# Substitutions in a minibinder against an Actinomycetota decarboxylase

The target is 2-oxo-4-hydroxy-4-carboxy-5-ureidoimidazoline decarboxylase from Actinomycetota.

Target sequence: MTTATSATLSAHLAQFPDVLEQLTAAHEAAWVTVDPHILELCRLRIASMLGAEAELAIDMPQAALTAEKRSALSQWPLSPLFTESEKACLAFTEEFVIDVASLQENTAMRVGELLGQQELADFVSALLVVEQRIRISLAWQTLFGEDQ

Starting binder sequence: MKKFTKKEKKEILREMQRKGLIKVLGDPDDPESVEFAERYFKNGKHAKKIVKLADKFYDSLLDKI

Here is the predicted structure of the unmutated complex.
């Protein structure tokens, strides 16, 4: 099956095929609903912010993300490589990860203005799937980790 | 070297959920889940399906670990 899921999380779930199937279903739904280029930028930003090295190593070729743009992501606010829509989604993503309760109305409104209101909803739901996978992958490392 | 028991793993994941570190939505009896859904998902038919799939994955994970 696809390598689009986290290699670390997928390896842990291989022994629970019904759970892996549900992870795969959520993943596929998210990635067919939202522009994969934008979602990949946000996924990489989340993984970088959380230090999720296994997630950073995953390649999402359908995103068509260049090495130049990937390496510029840590400086995205000032980089000319990112469009207004991409920057709005990245700003939303950072607030979503840090503290969703403190997410500013203007940040969400800007995404809605640039993508559309239904597209904002679809983006947020896809981002939830992406963040949930990354955080569970990191929790799995803590629960079963090799720091011993 | 300590390994966590199955019960301890579940409790760690539940505590992460309570602290908002793992977001679980679609429970109509959870006011924070309802408020978030109203804010972001009211216009999205695809969004509601995606959130349900994510919650189903999480519930199935908790059942198996």

All structures and outcomes here are computed rather than measured, and real binding may differ.

## Trial 1: Ser60 to Glu

Binder Ser60, in helix 3, grazes target Val19 and Gln22. The Glu60 form is predicted to grip the target about as tightly. Glutamate packs against both residues and target Asp18, whose like charge may cancel the benefit. The starting design remains the parent sequence.

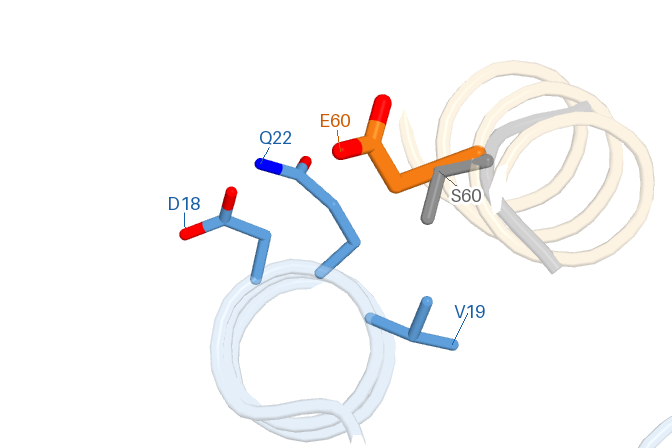
Ser60 (gray) to Glu (orange), with target Asp18, Val19 and Gln22 (blue). Only one of the repeated predictions is pictured each time, with dashes for its possible hydrogen bonds; the discussion ignores those that don't recur across predictions.

## Trial 2: Phe41 to Asp, Lys56 to Ala

Binder Phe41, in helix 2, rests on target Val124 and Ser125, while Lys56, in helix 3, brushes target Gln22. Against the parent sequence, these substitutions sharply lower predicted affinity. No reliable bound arrangement emerges, plausibly because a charge replaces a ring on a partly nonpolar surface, though neither change is tested alone.

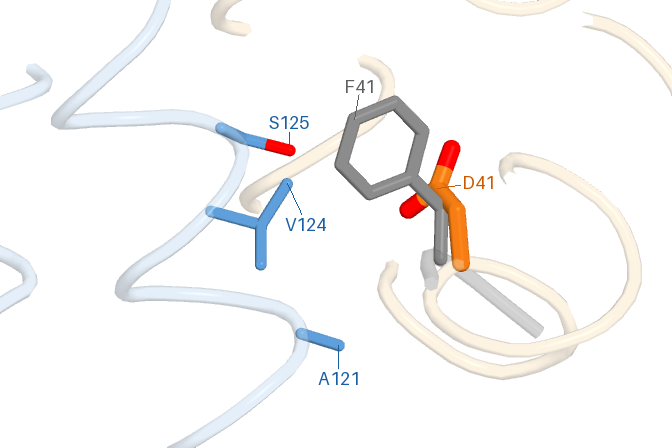
Phe41 to Asp, with target Ala121, Val124 and Ser125.

## Trial 3: Asn43 to Ala, Ala54 to Val

Binder loop residue Asn43 skims target Gln118, and Ala54, in helix 3, lightly meets target Ala26, Val129 and Gln132. For this binder, the pair greatly hinders predicted binding. Val54 reaches target Leu128, but binder Phe4 and Ile12 leave target Leu143. The extra bulk may shift how the binder sits.

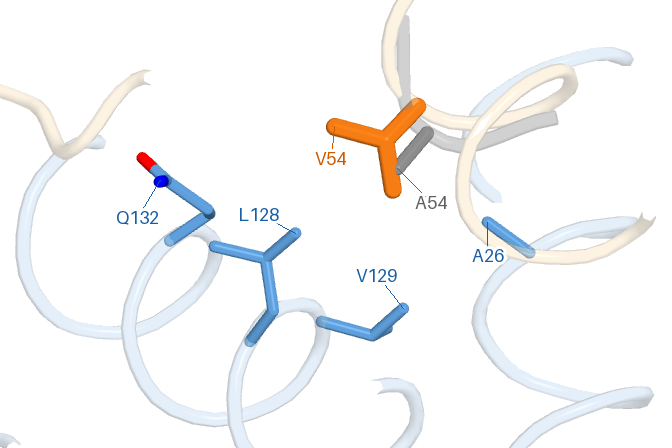
Ala54 to Val, with target Ala26, Leu128, Val129 and Gln132.

## Trial 4: Ile50 to Phe, Lys64 to Ala

In binder helix 3, Ile50 lies against target Ala29, Thr33 and Ser125, and Lys64 touches target Val19 and forms a salt bridge with target Asp18. Modeling suggests that the substitutions loosen binding severely. The binder's placement becomes uncertain; one possibility is that the ring overfills isoleucine's space.

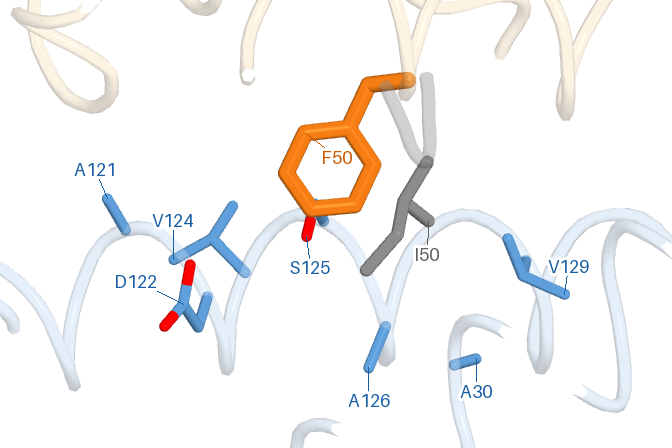
Ile50 to Phe, overlaid on the parent's pose, with target Ala30, Ser125 and Val129.

## Trial 5: Lys9 to Arg, Leu53 to Glu

Binder Lys9, in helix 1, contacts target Leu143 and Phe144, while Leu53, in helix 3, covers target Ala25 and Ala26. This form is expected to grip far less tightly. Arg9 makes no lasting contact, and Glu53 lies on target Ala26 and Ala29. Lost packing and a charge against methyl groups could both contribute.

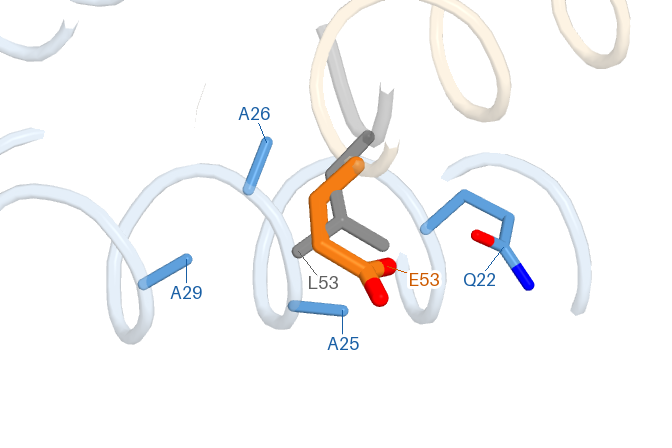
Leu53 to Glu, with target Ala25, Ala26 and Ala29.

## Trial 6: Tyr58 to Gly, Leu61 to Phe

Both binder residues, in helix 3, touch target Ile136, and Leu61 also meets target Val19 and Trp140. With the parent sequence as the baseline, computed affinity falls steeply. The new contacts cannot be assigned, but glycine removes a ring and tends to destabilize helices, and phenylalanine may crowd its site.

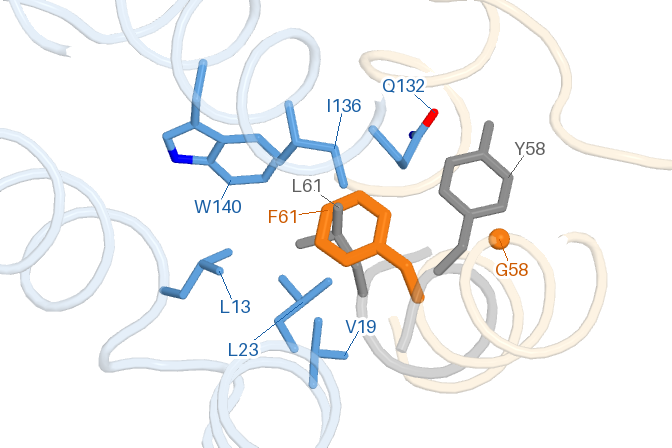
Tyr58 to Gly and Leu61 to Phe, with target Val19, Ile136 and Trp140.

## Trial 7: Leu21 to Met, His46 to Phe

The backbone of binder Leu21, in helix 1, hydrogen-bonds to target Arg135, and loop residue His46 sits against target Thr33 and Asp122. Together the substitutions strongly hinder modeled binding. No dependable complex results. Phenylalanine may suit those polar neighbors poorly, although methionine could also be responsible.

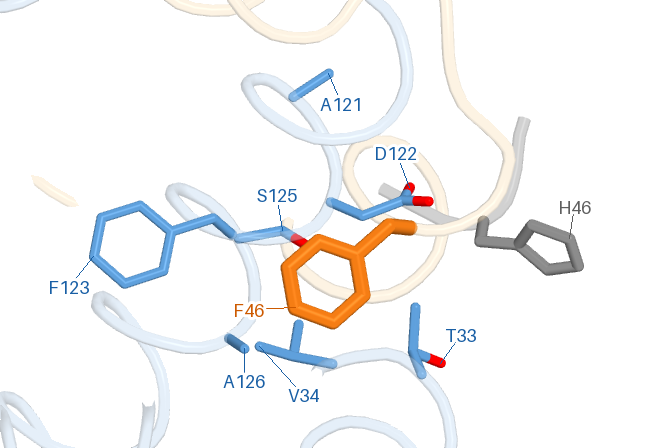
His46 to Phe, overlaid on the parent's pose, with target Thr33 and Asp122.

## Trial 8: Ala54 to Asp, Lys56 to Leu

Binder Ala54 just reaches target Ala26, Val129 and Gln132, as Lys56 does target Gln22. The prediction is much looser binding than with the parent sequence. The geometry is unresolved, but burying aspartate in alanine's small, partly nonpolar space would probably be costly.

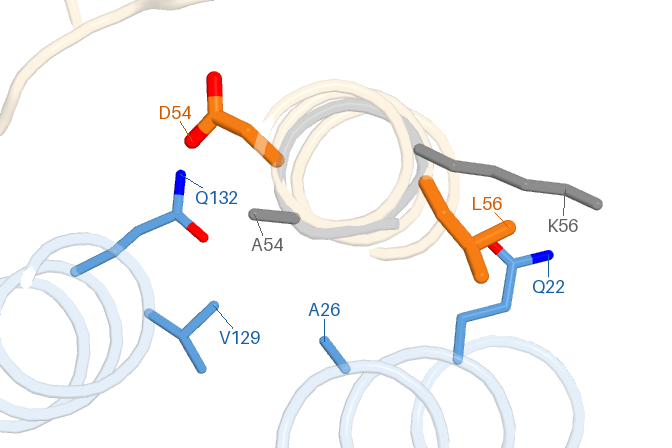
Ala54 to Asp and Lys56 to Leu, overlaid on the parent's pose, with target Gln22, Ala26, Val129 and Gln132.

## Trial 9: Ala54 to Pro, Lys64 to Arg

Binder Ala54 has the same light contacts, and Lys64 pairs with target Asp18. This form is predicted to hold the target far more weakly, and it finds no settled position. Arginine preserves the charge, so suspicion falls on proline, which would interrupt the backbone hydrogen bonds of helix 3.

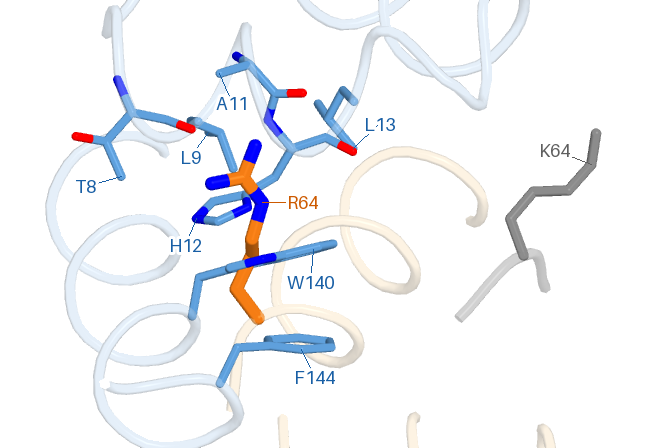
Lys64 to Arg, overlaid on the parent's pose, with target His12, Leu13, Trp140 and Phe144.

## Trial 10: Leu61 to Val

Binder Leu61 nestles among target Val19, Ile136 and Trp140. Valine keeps predicted affinity near baseline. It only grazes Val19 and Ile136, while binder Ser60 settles onto target Val19. Leucine's full reach appears dispensable, but the substitution is not kept.

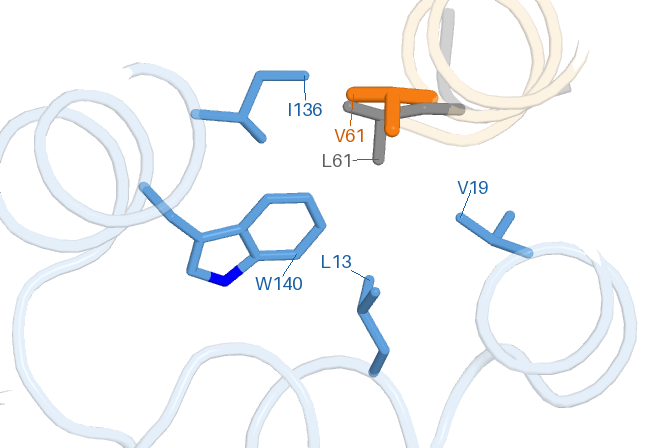
Leu61 to Val, with target Val19, Ile136 and Trp140.

## Trial 11: Phe57 to Val, Lys64 to Phe

Binder Phe57, in helix 3, fits among target Leu13, Val19, Gln22, Leu23 and Ile136, and Lys64 bridges to target Asp18. The pair hinders predicted binding. Val57 meets target Gln22, Leu23 and Gln132, and Phe64 finds target Phe16. Valine probably underfills the ring's largely hydrophobic pocket.

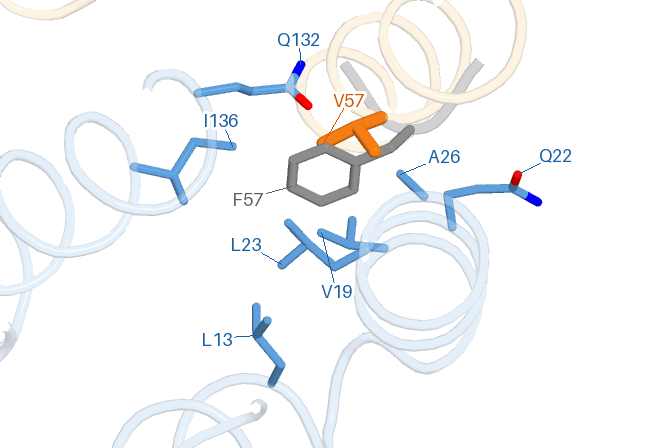
Phe57 to Val, with target Leu13, Val19, Leu23 and Ile136.

## Trial 12: Lys48 to Asp, Lys64 to Glu

Binder Lys48, in helix 3, has no consistent target contact, whereas Lys64 engages target Asp18 and Val19. The modeled complex suggests that these substitutions tighten binding, and the variant becomes the parent sequence.

Asp48 also lacks a steady partner, and Glu64 stays on Val19 but faces a like charge in Asp18, so the local contacts do not explain the gain. Elsewhere, binder Leu25 picks up target Phe96 and binder Ile65 picks up target Phe16, while some other packing is lost.

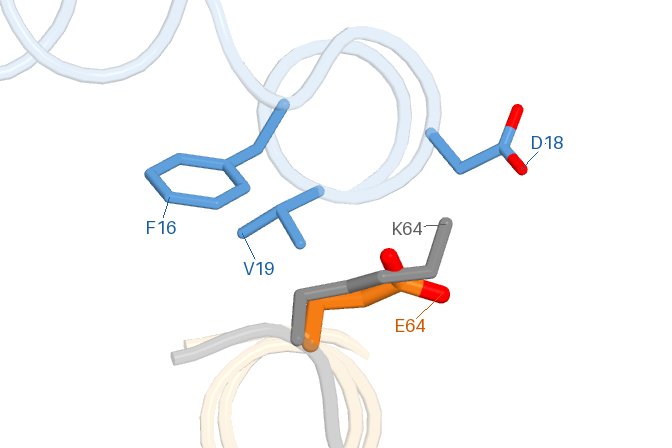
Lys64 to Glu, with target Phe16, Asp18 and Val19.

## Trial 13: Ala54 to Asp, Glu64 to Lys

Binder Ala54 now brushes target Ala26, Leu128, Val129 and Gln132, and Glu64 lies by target Asp18 and Val19. Relative to the new parent sequence, the pair drastically lowers expected affinity, leaving no trustworthy arrangement. Lys64 was tolerated earlier, so Asp54 is the likelier cause.

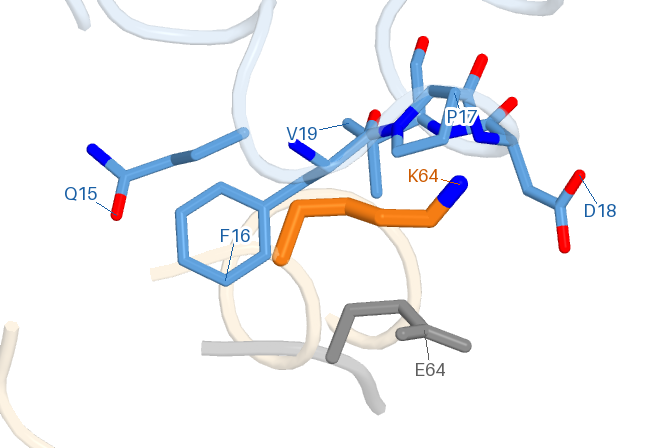
Glu64 to Lys, overlaid on the parent's pose, with target Phe16, Asp18 and Val19.

## Trial 14: Lys42 to Gly

Binder Lys42, in the loop after helix 2, makes no stable target contact. For this binder, glycine greatly helps predicted binding and joins the parent sequence.

Gly42 only skims target Ala121, but distant contacts change. Binder Phe4 gains target Thr142, binder Met16 gains target Arg135, and binder Lys9 hydrogen-bonds to the backbone of target Leu143, while binder Leu21 and Lys23 lose backbone hydrogen bonds. Glycine permits unusual backbone angles, which may let the helices seat better.

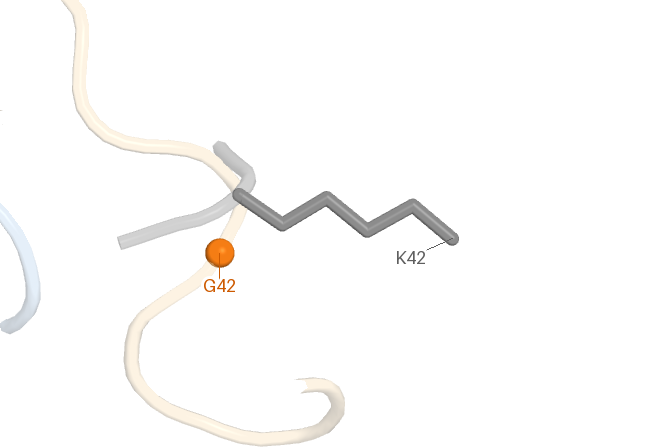
Lys42 to Gly, with no target residue near enough to draw.

## Trial 15: Ala47 to Ser, Ser60 to Gln

Binder Ala47, in helix 3, touches target Ala121 and hydrogen-bonds through its backbone to target Asp122; Ser60 rests on target Val19. This form is predicted to grip about as tightly, and the parent sequence stands. Ser47 preserves alanine's contacts, while Gln60 adds target Asp18 and Gln22. As in trial 1, extra reach at position 60 seems to offer little.

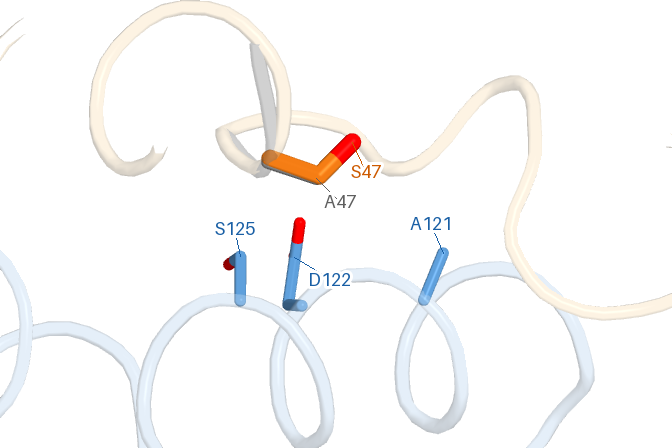
Ala47 to Ser, with target Ala121, Asp122 and Ser125.

## Trial 16: Gly20 to Ala, Leu61 to Asn

Binder Gly20, in helix 1, scarcely meets target Leu128, while Leu61 leans on target Val19 and Trp140. The modeled complex suggests much looser binding. Ala20 contacts target Leu128 and Gln132, but Asn61 merely brushes target Phe16. Since valine was tolerated at position 61, polarity may matter more than size there; alanine could also be displacing helix 1.

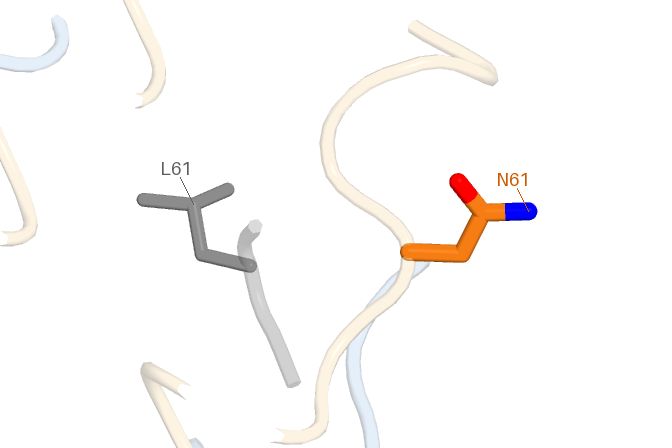
Leu61 to Asn, with the parent overlaid on the new pose and no target residue near enough to draw.

## What this target wants from a binder

The best design comes from trial 14. It carries Lys42 to Gly, Lys48 to Asp and Lys64 to Glu, and is predicted to bind far more tightly than the start, with a confidently modeled interface.

Final binder sequence: MKKFTKKEKKEILREMQRKGLIKVLGDPDDPESVEFAERYFGNGKHADKIVKLADKFYDSLLDEI

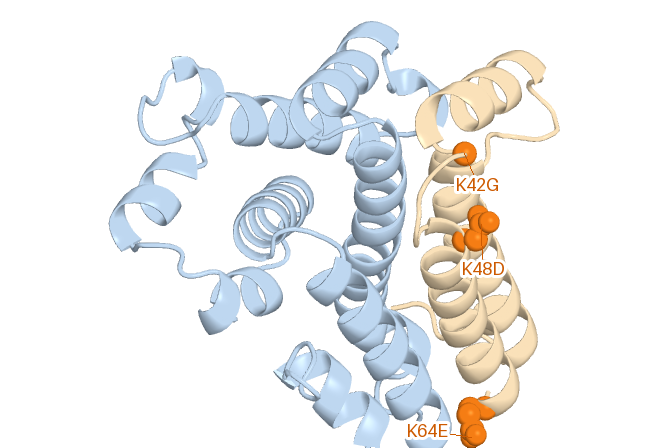
The final complex, with the target pale blue, the binder pale orange and the substituted positions as orange spheres.

The predictions favor a broad hydrophobic face. Binder helix 3 supplies aromatic Phe57 for the pocket around target Leu13, Leu23 and Ile136, flanked by aliphatic Ile50, Leu53 and Leu61. In helix 2, Phe41 meets target Phe92, Leu103, Leu120 and Val124. In helix 1, Ile12 and Leu13 cover target Leu143.

Polar anchors complete the modeled interface: binder Lys9 pairs with target Asp147, Lys23 with target Glu131, and Arg39 with target Glu105, while the binder backbone at positions 45 to 47 bonds to target Asp122.

The predictions also favor glycine at binder position 42, the only gain traced to a single substitution, and the acidic pair at 48 and 64. They tolerate longer polar side chains at 60 and valine at 61. They argue against replacing Ala54 with bulk, charge or proline, removing the rings at 57 or 58, and putting charged or polar groups at 41, 53 or 61, although each of these cautions rests on paired substitutions.